# Fitting an antibody to D-proline reductase

An aspartate on a loop of bacterial D-proline reductase (dithiol) has mixed company in this modelled complex: an antibody's oily phenylalanine rests against it while a lysine pairs with its charge. The surrounding site is similarly varied, spanning loops, strands and helices.

The target sequence is: MQIAKKAIPYTPNPKPLHEMNIMIVSTAGVHHKDQEPFNTDPTVGDASFRIIPGDVNSAELTVTHAAPKEHYNTDAPKEDINCVFPIDRLRELAADGEIKGLAEKHITMMGYSMRLKKINEETIPALVKEVVRSQADGVLLTAG

The starting antibody Fv is: VH: QVQLQESGPGLVKPSQTLSLTCSFSGFSIDTIGIKVGWIRQPSGKGLEWLAYINDNDKKRYNPSLKSRLTISKDTSKNQVSLKITSVTAADTAVYFCARADDSGETYWGQGTLVTVSS VL: DIQMTQSTSSLSASVGDRVTITCRASQRVYSLLAWYQQKPGKAVKLLIYYASTLQSGVPSRFSGSGSGTDYTLTISSLQQEDFATYFCQQMFKPPRTFGQGTKLEIK

Every structure here, and every verdict on whether binding rises, falls or holds, is computed rather than measured. The prefixes H: and L: mark the antibody's heavy and light chains, unprefixed residues belong to the target, and numbering is sequential along each chain. Each mutant is built on, and compared with, the best design so far, called the incumbent.

## The first and second heavy-chain loops

If H:Ile32Ala is made in CDR-H1, does binding suffer?

Result: No, predicted binding improves, and this mutant becomes the incumbent. The isoleucine lies against Ala47, Ser48 and Lys118, with its backbone hydrogen-bonded to Glu122. Alanine keeps all of this except the Ser48 contact, while H:Asp55 switches its salt bridge from Arg115 to Lys118. A small side chain probably fits more comfortably between the target's loop and helix.

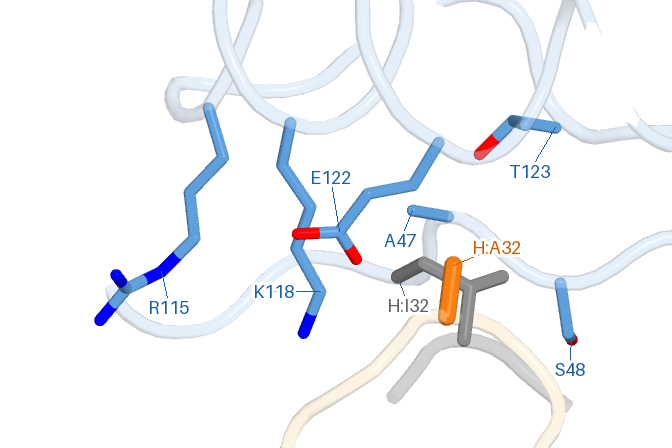
H:Ile32Ala, with the old side chain in gray, the new one in orange, and target residues including Ala47, Ser48, Lys118 and Glu122 in blue. The close-ups each come from a single predicted structure, whose polar contacts are dashed; the text counts only contacts that most of the models share.

In the model, does H:Asn56Ser in CDR-H2 tighten or loosen the complex?

Result: Neither; the modelled complex holds about as well, and the incumbent stays. Asparagine rests on Val44, whereas the shorter serine only grazes Asn39, Val44 and Gly45. Elsewhere, L:Tyr30 gains a hydrogen bond to His32 and L:Phe92 meets Gln35, which may offset the loss.

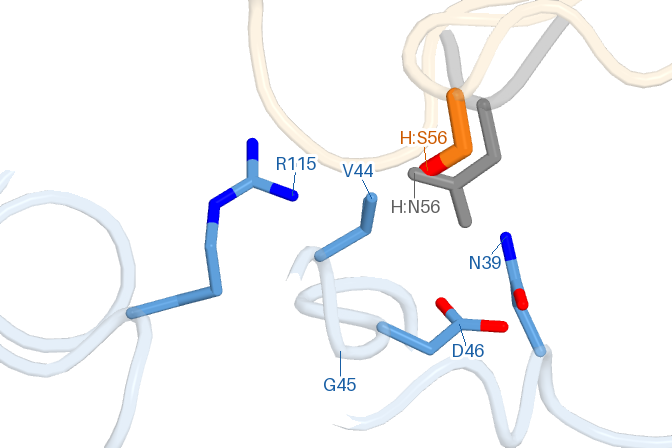
H:Asn56Ser beside target residues Asn39, Val44 and Gly45.

## The light-chain framework and third heavy-chain loop

Is the framework mutation L:Tyr49Asn bad news for binding?

Result: Yes, predicted binding suffers badly, and the tyrosine is kept. It hydrogen-bonds to Arg133 on a target helix. The mutant cannot be placed reliably on the target, so its contacts offer no explanation. One possibility is that the large ring supports the neighboring binding loops in a way asparagine cannot.

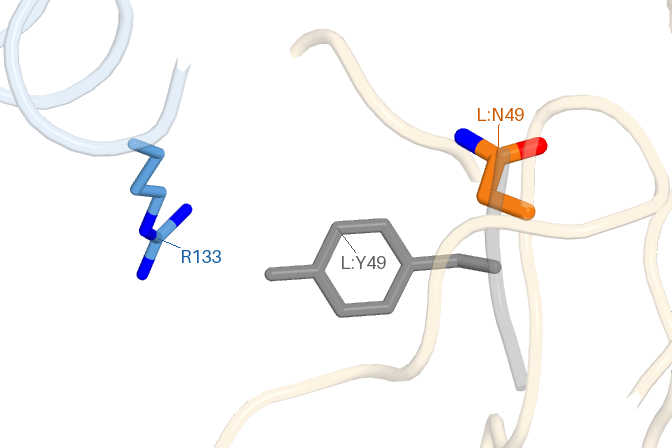
L:Tyr49Asn near target Arg133, with the mutant laid onto the incumbent's pose.

If H:Asp102Ile and H:Ser103Tyr are made together in CDR-H3, does binding suffer?

Result: Yes, computed binding falls sharply, and neither mutation is kept. The aspartate nestles against Ser48 and Phe49 and hydrogen-bonds to the Phe49 backbone. Isoleucine touches Phe49 and Ile51, but its side chain cannot form that bond. Where serine simply contacts Glu130, tyrosine also reaches Ile51 and hydrogen-bonds to Lys105 and Glu130.

The antibody shifts, however, and L:Tyr30 loses its contact with His32. The added bulk and lost backbone bond plausibly disturb the fit, though neither mutation can be blamed alone.

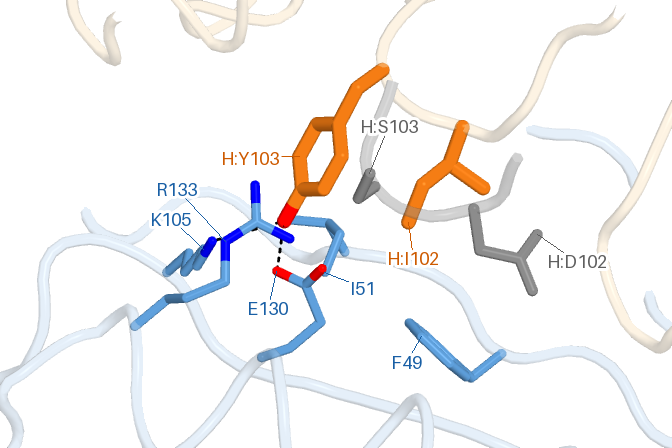
H:Asp102Ile and H:Ser103Tyr among target residues Phe49, Ile51, Lys105 and Glu130, with the old binder laid onto the new pose.

## The light-chain loops and their neighbors

Does L:Arg28Pro in CDR-L1 tighten or loosen the modelled complex?

Result: Neither; predicted binding is about the same, so the incumbent stands. Arginine forms a salt bridge with the target's Asp55, and proline makes no lasting contact. Surface salt bridges often contribute little because water competes for both charges, which may be the case here.

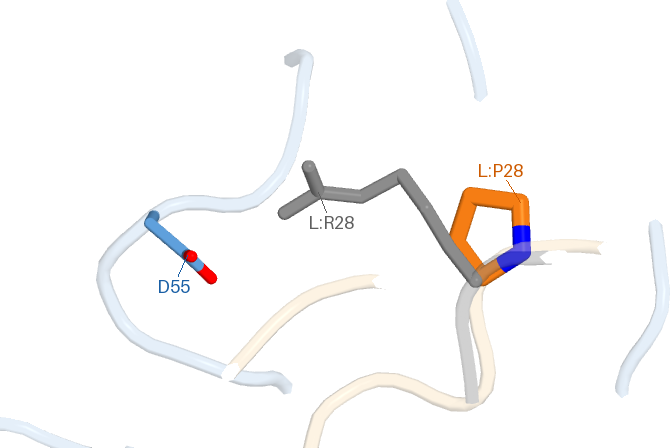
L:Arg28Pro opposite target Asp55.

Is L:Leu32Phe, in the same loop, bad news for binding?

Result: No, it is good news: predicted binding rises, and this mutant is the new incumbent. Leucine has no consistent hold on the target, but phenylalanine reaches Ile51 on a strand. H:Asn56 also picks up a contact with Asn39. Covering a hydrophobic side chain with a broad ring is a likely source of the gain.

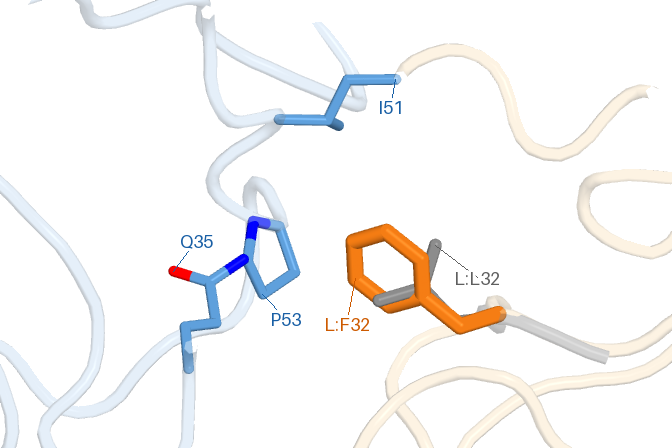
L:Leu32Phe with target residues Gln35, Ile51 and Pro53.

If L:Arg28Ser is paired with L:Phe92Asn in CDR-L3, does binding suffer?

Result: Yes, binding is predicted to be far weaker, and the pair is dropped. Serine gives up the salt bridge to the target's Asp55. Phenylalanine leans on His32 and Asp34, while asparagine merely skims Asp34 and Gln35. Next door, L:Lys93 loses both its packing and its salt bridge with Asp34. H:Asn56 also leaves Asn39, although H:Lys58 gains a bridge to Glu36.

Since proline is tolerated in place of L:Arg28, suspicion falls on the polar replacement in CDR-L3, but this mutant does not isolate it.

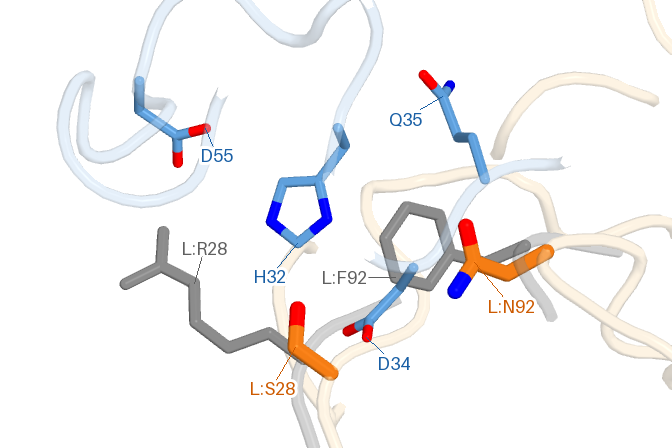
L:Phe92Asn and L:Arg28Ser with target residues His32, Asp34, Gln35 and Asp55.

In the model, do H:Lys58Ser in CDR-H2 and the reversal L:Phe32Leu tighten or loosen the complex?

Result: They loosen the modelled complex, and the incumbent remains. The heavy-chain mutation trades a faint touch on Glu36 for one on Asn39. Leucine gives up Ile51 and only brushes Gln35, and L:Lys93 again lets go of Asp34. New contacts from H:Ala32 to Thr123, H:Asn56 to Val44 and L:Tyr30 to His32 evidently do not compensate. The decline fits the earlier benefit of phenylalanine, though serine may share responsibility.

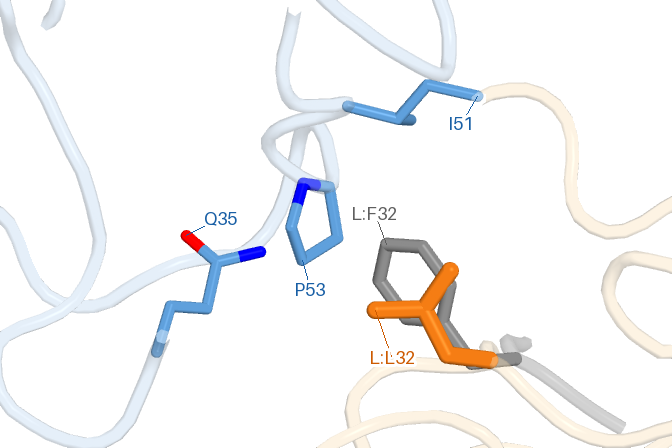
L:Phe32Leu beside target residues Gln35, Ile51 and Pro53.

Are L:Phe92Leu and L:Pro94Ile, both in CDR-L3, bad news for binding?

Result: No, predicted binding rises, and both mutations join the incumbent. Leucine stays against Asp34 but loses His32, while isoleucine, like proline, scarcely reaches Glu36. Elsewhere, L:Gln27 gains a hydrogen bond to Asp34 and L:Phe32 extends its contact to Pro53. The pair may let the light chain settle more favorably.

L:Tyr49 loses its hydrogen bond to Arg133 here, so that bond alone is unlikely to explain the heavy cost of replacing the tyrosine.

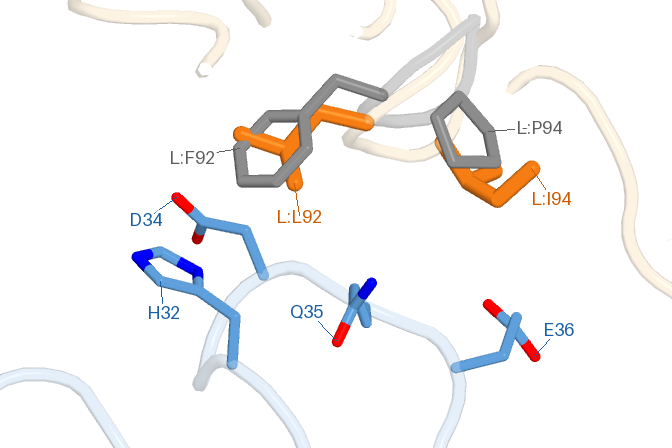
L:Phe92Leu and L:Pro94Ile along target residues His32, Asp34, Gln35 and Glu36.

## The heavy chain beside the target's helical face

If H:Gly33Arg in CDR-H1 and H:Ser103Lys in CDR-H3 are made, does binding suffer?

Result: Yes, predicted binding weakens, and neither is carried forward. Glycine just grazes Ser48, whereas arginine lies against Phe49 and Ala126. Serine sits lightly near Ile51, Glu130 and Arg133, and its replacement brings a positive charge close to Arg133. H:Asp102 also loses contact with Ser48. Repulsion and crowding are both plausible causes.

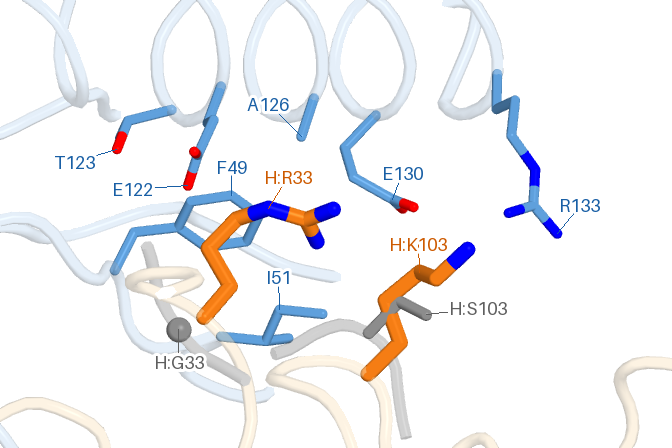
H:Gly33Arg and H:Ser103Lys among target residues including Phe49, Ala126, Glu130 and Arg133.

Does H:Ala32Asn tighten or loosen the modelled complex?

Result: It loosens the modelled complex, so alanine stays. Asparagine keeps alanine's contacts, presses against Ser48 and Glu122, and adds hydrogen bonds to Thr123 and the backbones of Ala47 and Ser48. L:Leu92 reaches His32, but H:Asp102 again loses Ser48.

Extra hydrogen bonds need not repay the cost of stripping water from an amide. With both isoleucine and asparagine trailing alanine, size is the simplest shared explanation.

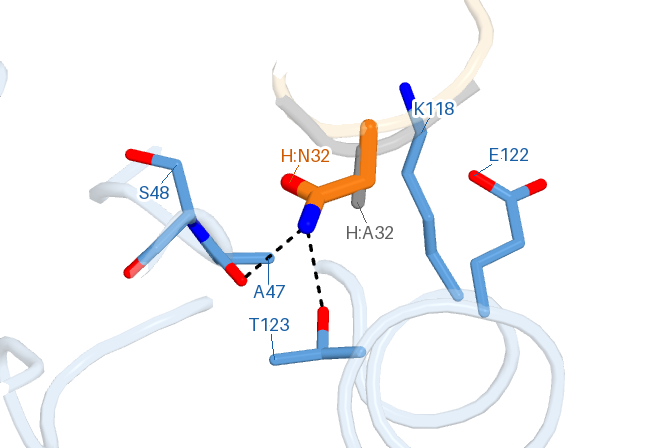
H:Ala32Asn among target residues Ala47, Ser48, Lys118, Glu122 and Thr123.

## Around the target's strands and acidic loops

Are H:Lys58Gln and L:Phe32Met together bad news for binding?

Result: No, the news is neutral: predicted binding holds, as does the incumbent. Glutamine contacts Asn39, where the incumbent's lysine has no stable partner. Methionine only brushes Gln35 and Ile51, giving up the ring's fit against Ile51 and Pro53.

Meanwhile, Glu36 swaps its salt bridge from H:Arg60 to L:Arg96 and meets L:Ile94, and L:Tyr49 regains its bond to Arg133. These gains may balance the loss of the ring.

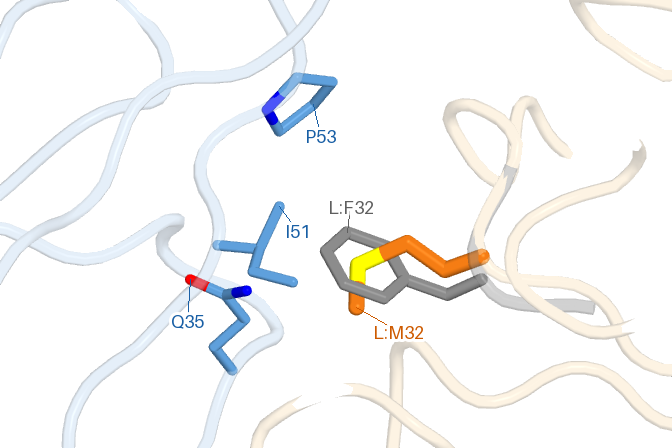
L:Phe32Met with target residues Gln35, Ile51 and Pro53.

If L:Tyr50Phe is made in CDR-L2, does binding suffer?

Result: No, it is expected to hold steady, and the incumbent keeps its tyrosine. Both rings rest against Ile51 and Lys105, suggesting that the hydroxyl adds little.

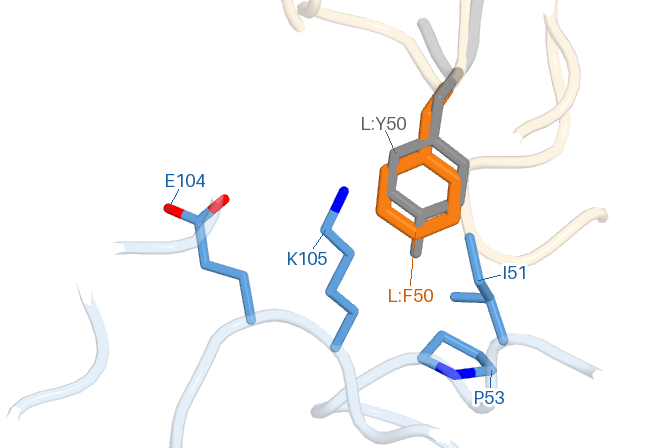
L:Tyr50Phe near target residues Ile51, Pro53, Glu104 and Lys105.

In the model, does L:Arg28Asn tighten or loosen the complex?

Result: Neither; computed binding is essentially unchanged, and arginine stays. The salt bridge to the target's Asp55 disappears, while L:Tyr30 gains a hydrogen bond to the Asn57 backbone. As with proline, the bridge appears dispensable.

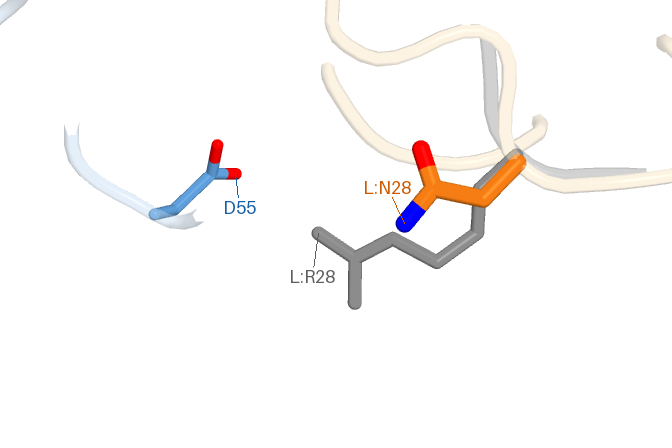
L:Arg28Asn opposite target Asp55.

## The whole interface

The best design carries H:Ile32Ala, L:Leu32Phe, L:Phe92Leu and L:Pro94Ile. It is predicted to bind far better than the start, and its interface is modelled with confidence.

Its sequence is: VH: QVQLQESGPGLVKPSQTLSLTCSFSGFSIDTAGIKVGWIRQPSGKGLEWLAYINDNDKKRYNPSLKSRLTISKDTSKNQVSLKITSVTAADTAVYFCARADDSGETYWGQGTLVTVSS VL: DIQMTQSTSSLSASVGDRVTITCRASQRVYSFLAWYQQKPGKAVKLLIYYASTLQSGVPSRFSGSGSGTDYTLTISSLQQEDFATYFCQQMLKIPRTFGQGTKLEIK

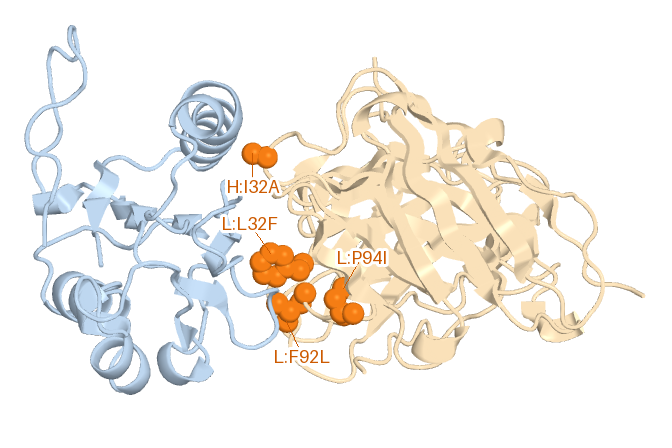
The final complex, with the target in pale blue, the binder in pale orange, and side chains that differ from the start as orange spheres.

## What this target wants

On the heavy chain, the predictions favor compact side chains: H:Ala32 against Ala47 and Lys118, and H:Asp102 bonded to the Phe49 backbone, with H:Gly33 and H:Ser103 left small. The best design also pairs H:Asp55 with Lys118 and H:Arg60 with Glu36, though neither position is varied here.

On the light chain, they favor aromatic rings over Ile51, supplied by L:Phe32 and by L:Tyr50 or its phenylalanine counterpart, with L:Tyr30 covering Pro53 and Val56 nearby. They also favor keeping the framework's L:Tyr49. At Asp34, the preferred arrangement is nonpolar L:Leu92, tested together with L:Ile94, beside a salt bridge from L:Lys93. L:Arg28 is more negotiable.

The models argue against extra bulk in CDR-H1 and CDR-H3, positive charge near Arg133, and changes that pull L:Lys93 away from Asp34, even when new contacts appear elsewhere.